The target was a ribosomal protein L7/L12 C-terminal domain-containing protein from Streptomycetaceae.

Target sequence: MEELVVESVRYSAPCVDCGAQLECWGVHGLIGGSLRWDVESVCSACGQATADCGQDLPARLRDRLLADHGPATLRLPNPPVERVTVMRVLRAELSLGLTEAKAVAGQVLAGAYSGTLPEVEALARKLREAGVEAVAARP

Starting nanobody, numbered sequentially: QLQLVESGGGLVQAGGSLRLSCTASGSAYLWGWFRQGPGKEREFVAYIFLPGGYAYYADSVKGRFTISRDNAKNTLYLQMNSLKSEDTAVYYCAAVQEKGGRNYTVWGKGTRVTVSS

Predicted structure:
Amino acid sequence: MEELVVESVRYSAPCVDCGAQLECWGVHGLIGGSLRWDVESVCSACGQATADCGQDLPARLRDRLLADHGPATLRLPNPPVERVTVMRVLRAELSLGLTEAKAVAGQVLAGAYSGTLPEVEALARKLREAGVEAVAARP
Amino acid sequence: QLQLVESGGGLVQAGGSLRLSCTASGSAYLWGWFRQGPGKEREFVAYIFLPGGYAYYADSVKGRFTISRDNAKNTLYLQMNSLKSEDTAVYYCAAVQEKGGRNYTVWGKGTRVTVSS
Repeated sequence: MEELVVESVRYSAPCVDCGAQLECWGVHGLIGGSLRWDVESVCSACGQATADCGQDLPARLRDRLLADHGPATLRLPNPPVERVTVMRVLRAELSLGLTEAKAVAGQVLAGAYSGTLPEVEALARKLREAGVEAVAARP
Repeated sequence: QLQLVESGGGLVQAGGSLRLSCTASGSAYLWGWFRQGPGKEREFVAYIFLPGGYAYYADSVKGRFTISRDNAKNTLYLQMNSLKSEDTAVYYCAAVQEKGGRNYTVWGKGTRVTVSS
């Protein structure tokens, strides 16, 4: 019974207020069927502390997660003969136009689609709901 | 191994209140509550990401339930107010533990809440 899929990263960044080092802890997670992210930051010198969160993963946090963990890959063990179902799911979940969906569907079918583990698992779950076998795999 | 122990479940009349507790044996994050009603799949209730972070709630409990944590006691709470019969479920505590650079989800055994009319 596992519903939490997460990746986290700890990093340092300059504190804009005092120039000392912020200590940051960020996470991307698939929780209750929804993608969420959180970051907490604390400056040990001046005591500034922030917390931020949302659903759409910020590019900087995404890049840090990918650098730290490596990308997860979406695999389809039994790829469908017709790609229309895969394209429909991709257009809905990734908000893609038709040309983009065709390109991304090619990546998915070739085993080349990747992202953070929560991103890939979220898409894998939507594909499974649509009747397509799909798994999120780590290198 | 991180261990999570829930308590505070019981029988309560509709409109009543109940507070659940979950004590952890060590450090954890994404600490939250899930529930499973009769004949239903397990569903998300609420969680807190980090000790000072934001709380997230399922739509069905917003405004009625409050999640909080006491870091000194290493304990997570779920205050449930204005309880309804549809809140009847086994409530599970869950958290993520980081070990060796990997993240592991840990589940408690659950505590039963029954809301009578």

All structures and outcomes here were predicted rather than measured, and real binding may differ.

The first design introduced p.Gly52Asn into the nanobody, where the glycine backbone hydrogen-bonded to the target's Glu40. Predicted affinity hardly moved, so the starting sequence remained the running best. Asparagine kept that bond, but its side chain apparently added nothing.

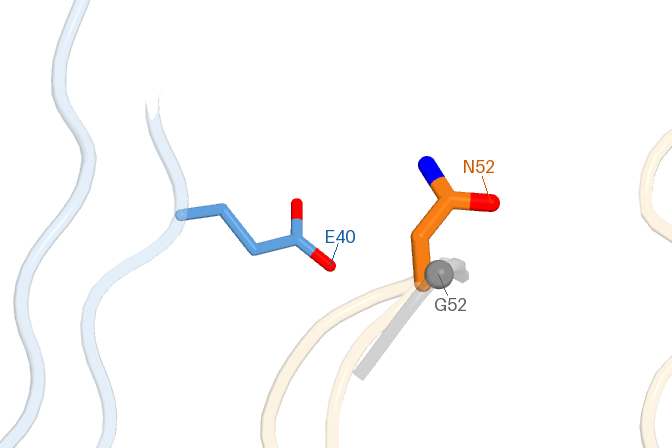
p.Gly52Asn beside target Glu40, with the old side chain gray, the new one orange and target residues blue. Each close-up shows one of several predicted models, with close polar atoms joined by dashes; only those that persist from model to model count as bonds in the text.

Next came p.Phe49Tyr and p.Gly101His. Phe49 had rested on target Val27 and Asp38, while Gly101 grazed target His69. Predicted binding was about the same, and neither was kept. Tyr49 additionally reached the target's Arg36, Trp37 and Gly29 backbone, and His101 made a backbone hydrogen bond with His69, without evident benefit.

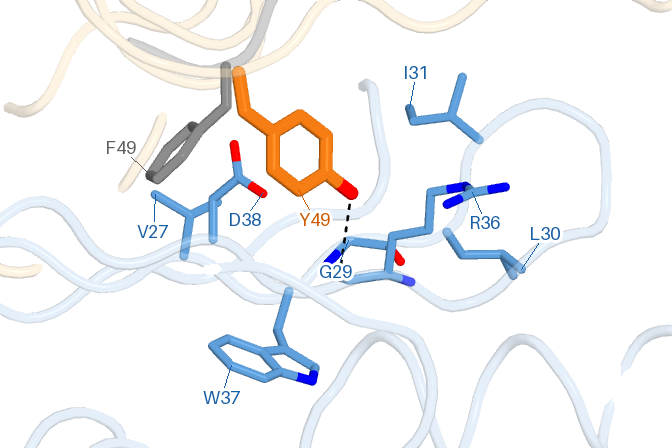
p.Phe49Tyr among target Val27, Gly29, Arg36, Trp37 and Asp38.

The third design combined p.Glu98Arg and p.Asn103Asp. Glu98 had formed a salt bridge with target Arg10, and Asn103 had touched target Val6. Predicted affinity increased, making this the running best. Arg98 paired with the target's Asp68 and bonded to its Ser8 backbone, while Asp103 met target Glu7 and hydrogen-bonded to Ser8. This polar network probably helped, though neither mutation was tested alone.

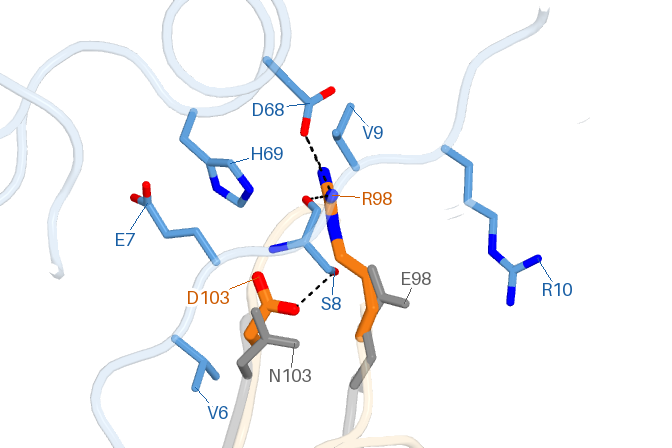
p.Glu98Arg and p.Asn103Asp near target Val6, Glu7, Ser8, Arg10 and Asp68.

On that background, p.Leu30Val shortened a side chain touching target Leu4, Val6 and Ile31, and p.Pro51Asn replaced a proline against target Trp25. Predicted affinity held steady, and both were dropped. Val30 met target Val27 and Asn51 engaged target Glu40, perhaps an even exchange.

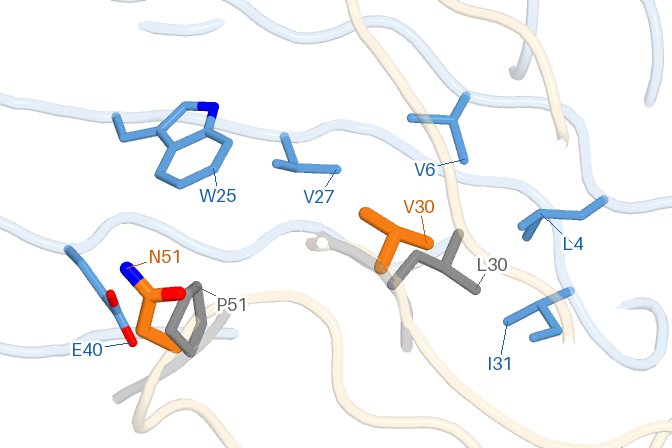
p.Leu30Val and p.Pro51Asn with target Leu4, Val6, Trp25, Val27, Ile31 and Glu40.

The mutation p.Val96Tyr enlarged a residue lying against target Leu4 and Val6. Predicted affinity fell sharply, so valine stayed. Tyrosine retained only Val6, and the nanobody's Tyr29 also lost contacts, suggesting that the ring was too bulky for this hydrophobic patch.

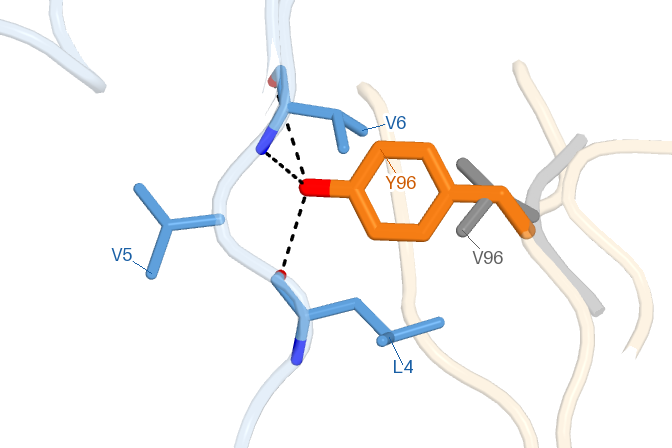
p.Val96Tyr beside target Leu4, Val5 and Val6.

Two glycines with backbone hydrogen bonds to target Glu40 were changed by p.Gly52Gln and p.Gly53Asn. The result was a comparable predicted binder, and the running best stood. Gln52 kept its bond and reached target Ser41, Ala49 and Thr50, whereas Asn53 lost its bond. Gain and loss may have cancelled.

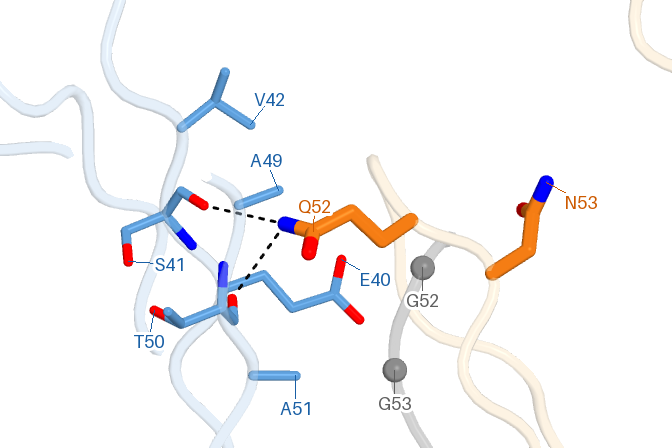
p.Gly52Gln and p.Gly53Asn near target Glu40, Ser41, Ala49 and Thr50.

Another design paired p.Tyr47Phe with p.Phe49Tyr. Tyr47 had touched target Ile31, and Phe49 target Val27 and Arg36 through Asp38. The pair was predicted to impair binding and was discarded. Phe47 added target Leu4, while Tyr49 traded target Trp37 for Ile31. The earlier tolerance of Tyr49 cast suspicion on position 47, but the contacts offered no clear explanation.

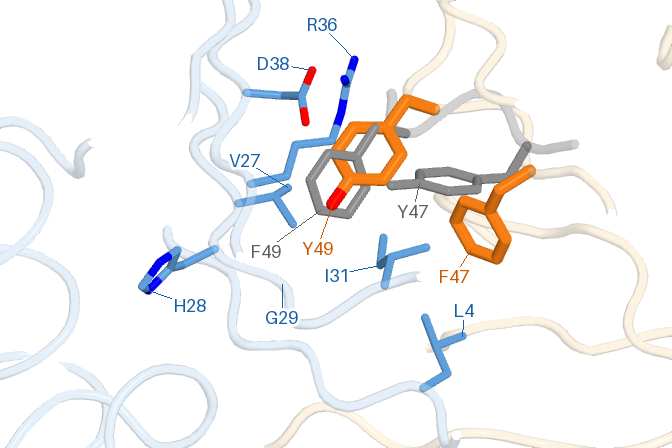
p.Tyr47Phe and p.Phe49Tyr among target Leu4, Val27, Ile31, Arg36 and Asp38.

Then came p.Tyr29Arg and p.Tyr56Phe. Tyr29 had covered target Val6, Ser8, Trp25 and Val27; Tyr56 had touched target Arg36 and hydrogen-bonded to Asp38. Predicted affinity decreased, and both tyrosines stayed. Arg29 formed a salt bridge with target Glu40 but approached the target's positive Arg10, while Phe56 lost the hydrogen bond. Repulsion or the missing hydroxyl could have been responsible.

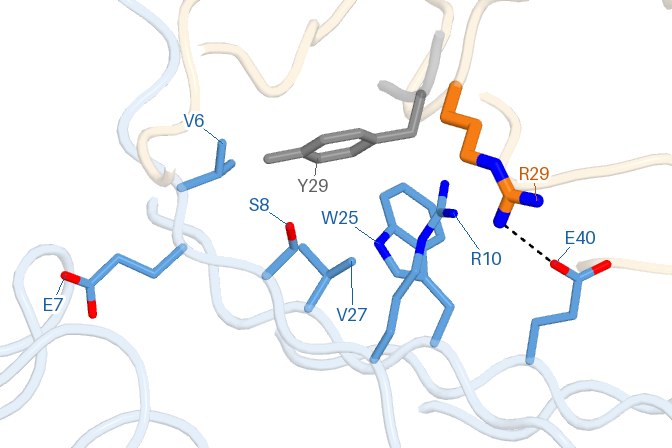
p.Tyr29Arg with target Val6, Ser8, Arg10, Trp25, Val27 and Glu40.

The ninth design carried p.Gly53Tyr and p.Tyr54Leu. Gly53 had bonded to target Glu40, and Tyr54 had lain along target Ala51 through Cys53, bonding to the Ala51 backbone. This poorer predicted binder was set aside. Tyr53 only brushed Glu40, and Leu54 met target Asp38, Glu40 and Ala51. Added bulk at 53 or the missing ring at 54 may have unsettled the loop.

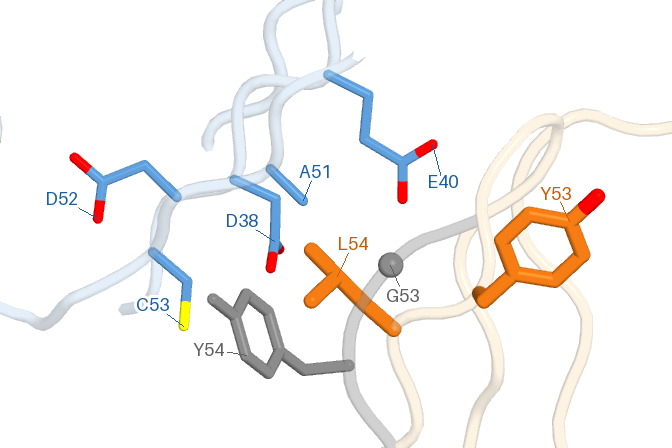
p.Gly53Tyr and p.Tyr54Leu near target Asp38, Glu40 and Ala51 through Cys53.

The mutations p.Ala28Ile and p.Leu50Arg replaced an alanine scarcely reaching target Trp25 and a leucine against target Trp25, Val27 and Asp38 through Glu40. Predicted affinity fell, and neither was retained. Ile28 found no stable partner, while Arg50 kept Trp25 and formed a salt bridge with Glu40. A long, charged side chain possibly fitted this partly hydrophobic site badly.

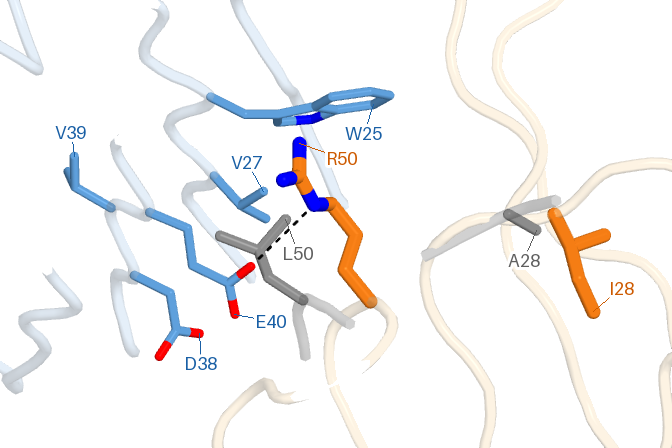
p.Ala28Ile and p.Leu50Arg beside target Trp25, Val27 and Asp38 through Glu40.

Next, p.Tyr29Val and p.Leu50Gly shrank two side chains whose contacts both included target Trp25 and Val27. Predicted affinity rose, and this became the running best. Val29 merely skimmed target Ser8, as Gly50 did target Glu40, so their own contacts did not explain the gain. Removing bulk may have let neighbors settle: the nanobody's Tyr47 now hydrogen-bonded to target Arg36.

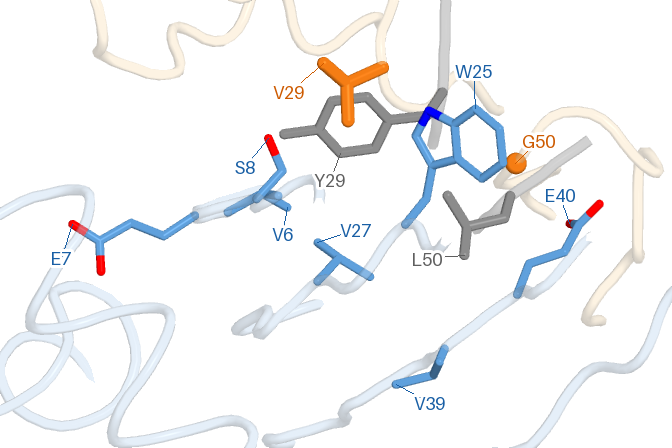
p.Tyr29Val and p.Leu50Gly with target Ser8, Trp25, Val27 and Glu40.

In this new background, p.Pro51Arg replaced a proline resting on target Trp25 and Glu40. Predicted binding was essentially unchanged, so proline remained. Arg51 made a backbone hydrogen bond with Glu40. Elsewhere in the nanobody, Val29 gained packing while Tyr47 lost hydrogen bonds, plausibly balancing out.

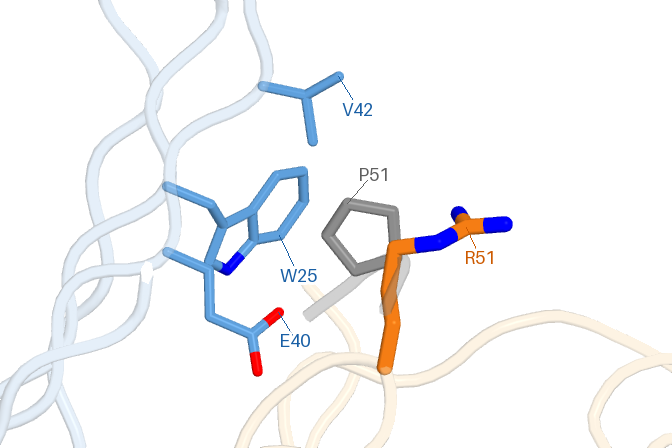
p.Pro51Arg near target Trp25, Glu40 and Val42.

The following design joined p.Arg98Asp with p.Arg102His. Arg98 had bonded to target Ser8, Asp68 and His69, while Arg102 sat against the target's like-charged Arg138. Predicted affinity decreased greatly, and both arginines stayed. Asp98 had no lasting contact, and His102 touched target Pro139. Reversing the charge that had paired with Asp68 was the likeliest cause.

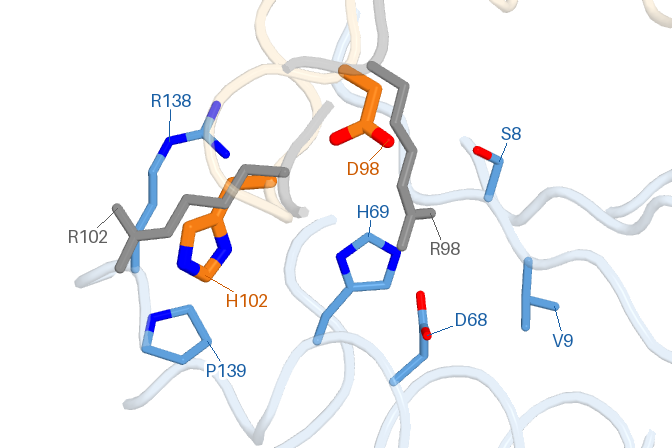
p.Arg98Asp and p.Arg102His with target Ser8, Asp68, His69, Arg138 and Pro139.

Neutral amides entered the same network through p.Arg98Asn and p.Asp103Asn. Alongside Arg98's salt bridge, Asp103 had engaged target Glu7, Ser8, His69 and Arg138. The design was a far poorer predicted binder and was rejected. Asn98 disengaged and Asn103 touched only target Val6, suggesting that the network depended on one or both replaced side chains.

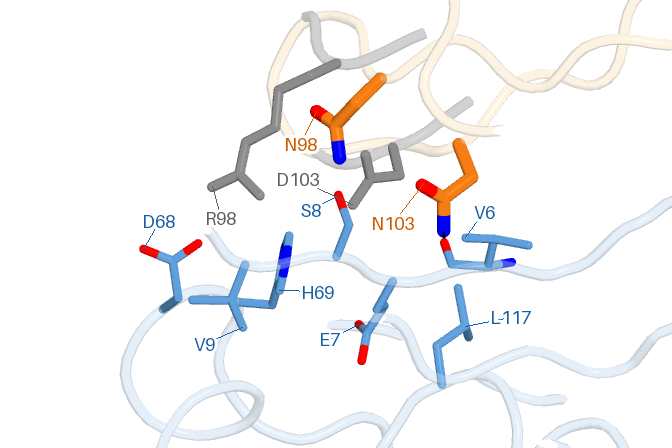
p.Arg98Asn and p.Asp103Asn near target Val6, Glu7, Ser8, Asp68 and His69.

With p.Tyr47His and p.Arg98Gln, the arginine facing target Asp68 changed together with a tyrosine that touched target Ile31 and hydrogen-bonded to Arg36 and Asp38. The combination was predicted to impair binding severely and was not kept. His47 retained only Ile31, and Gln98 only target Ser8. Lost polar bonds at either site could have accounted for this.

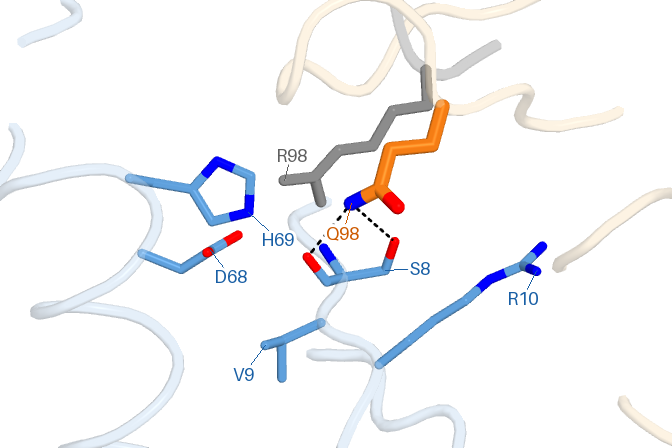
p.Arg98Gln beside target Ser8, Asp68 and His69.

The mutations p.Gly101Ser and p.Asp103Gln followed. Gly101 had made a backbone hydrogen bond with target His69, and Asp103 had bonded to target Ser8, His69 and Arg138. Predicted affinity fell, leaving the running best in place. Ser101 preserved its bond, but Gln103 lost those to His69 and Arg138, hinting that a short carboxylate suited this spot better.

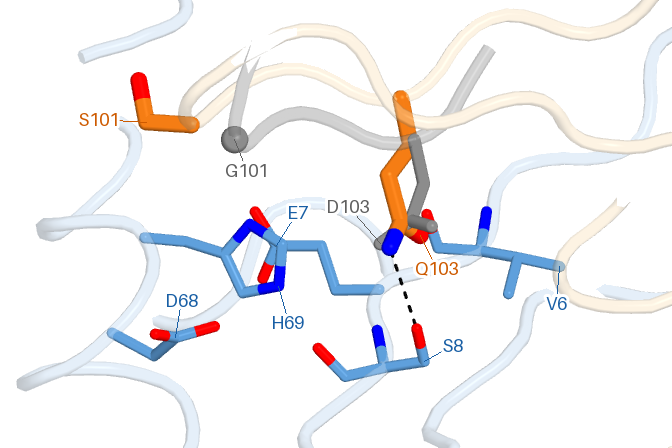
p.Gly101Ser and p.Asp103Gln near target Glu7, Ser8 and His69.

Two lysines arrived with p.Val29Lys and p.Tyr104Lys, replacing residues in faint contact with target Ser8 and Arg138, respectively. A large decrease in predicted affinity ruled the pair out. Lys104 had no consistent partner. Lys29, like arginine before it, met target Trp25 and Glu40 but neared Arg10, again suggesting repulsion, although neither design isolated it.

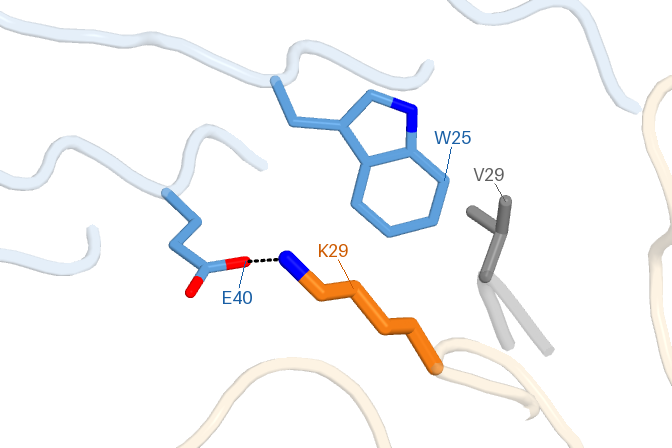
p.Val29Lys beside target Trp25 and Glu40, with the old binder overlaid on the new pose.

The mutation p.Gly52Leu revisited a glycine whose backbone bonded to target Glu40. It was predicted to improve binding and joined the running best. Leucine kept the bond and settled against target Glu40, Val42, Ala49 and Thr50, while the nanobody's Gly53 and Tyr54 gained backbone bonds to Glu40. Nonpolar packing probably steadied the loop.

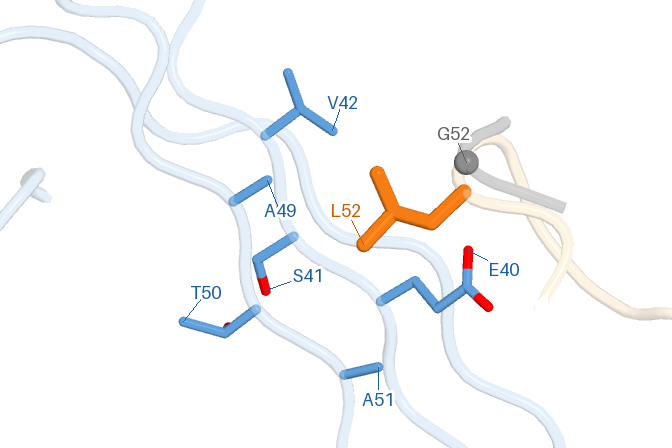
p.Gly52Leu among target Glu40, Val42, Ala49 and Thr50.

That design was the best overall and a far better predicted binder than the start, carrying p.Tyr29Val, p.Leu50Gly, p.Gly52Leu, p.Glu98Arg and p.Asn103Asp.

Final sequence: QLQLVESGGGLVQAGGSLRLSCTASGSAVLWGWFRQGPGKEREFVAYIFGPLGYAYYADSVKGRFTISRDNAKNTLYLQMNSLKSEDTAVYYCAAVQRKGGRDYTVWGKGTRVTVSS

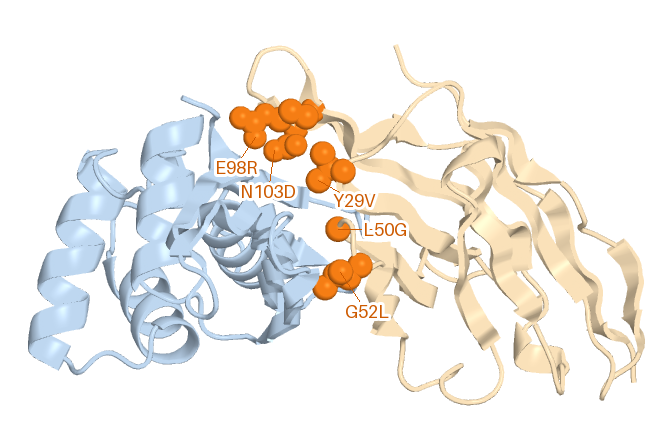
The final complex, with the target pale blue, the nanobody pale orange and side chains differing from the start as orange spheres.

The predictions favored a nanobody with arginine at 98 to reach target Asp68, and aspartate at 103 to bond with target Ser8 and His69. They also favored aromatic residues at 47, 49 and 56 across the target's Val27, Ile31, Arg36 and Asp38, with tyrosine hydroxyls at 47 and 56. Leucine suited 52, beside target Val42 and Ala49, in a loop that kept Gly53 and Tyr54 and held target Glu40 through backbone bonds. Compact valine suited 96, against target Leu4 and Val6, and smaller residues at 29 and 50 were favored as a pair.

The predictions disfavored a bulky ring at 96, and designs that placed positive charge at 29 or 50 or dismantled the network at 98 and 103. Extra contacts alone, even a new salt bridge to target Glu40, did not ensure higher predicted affinity.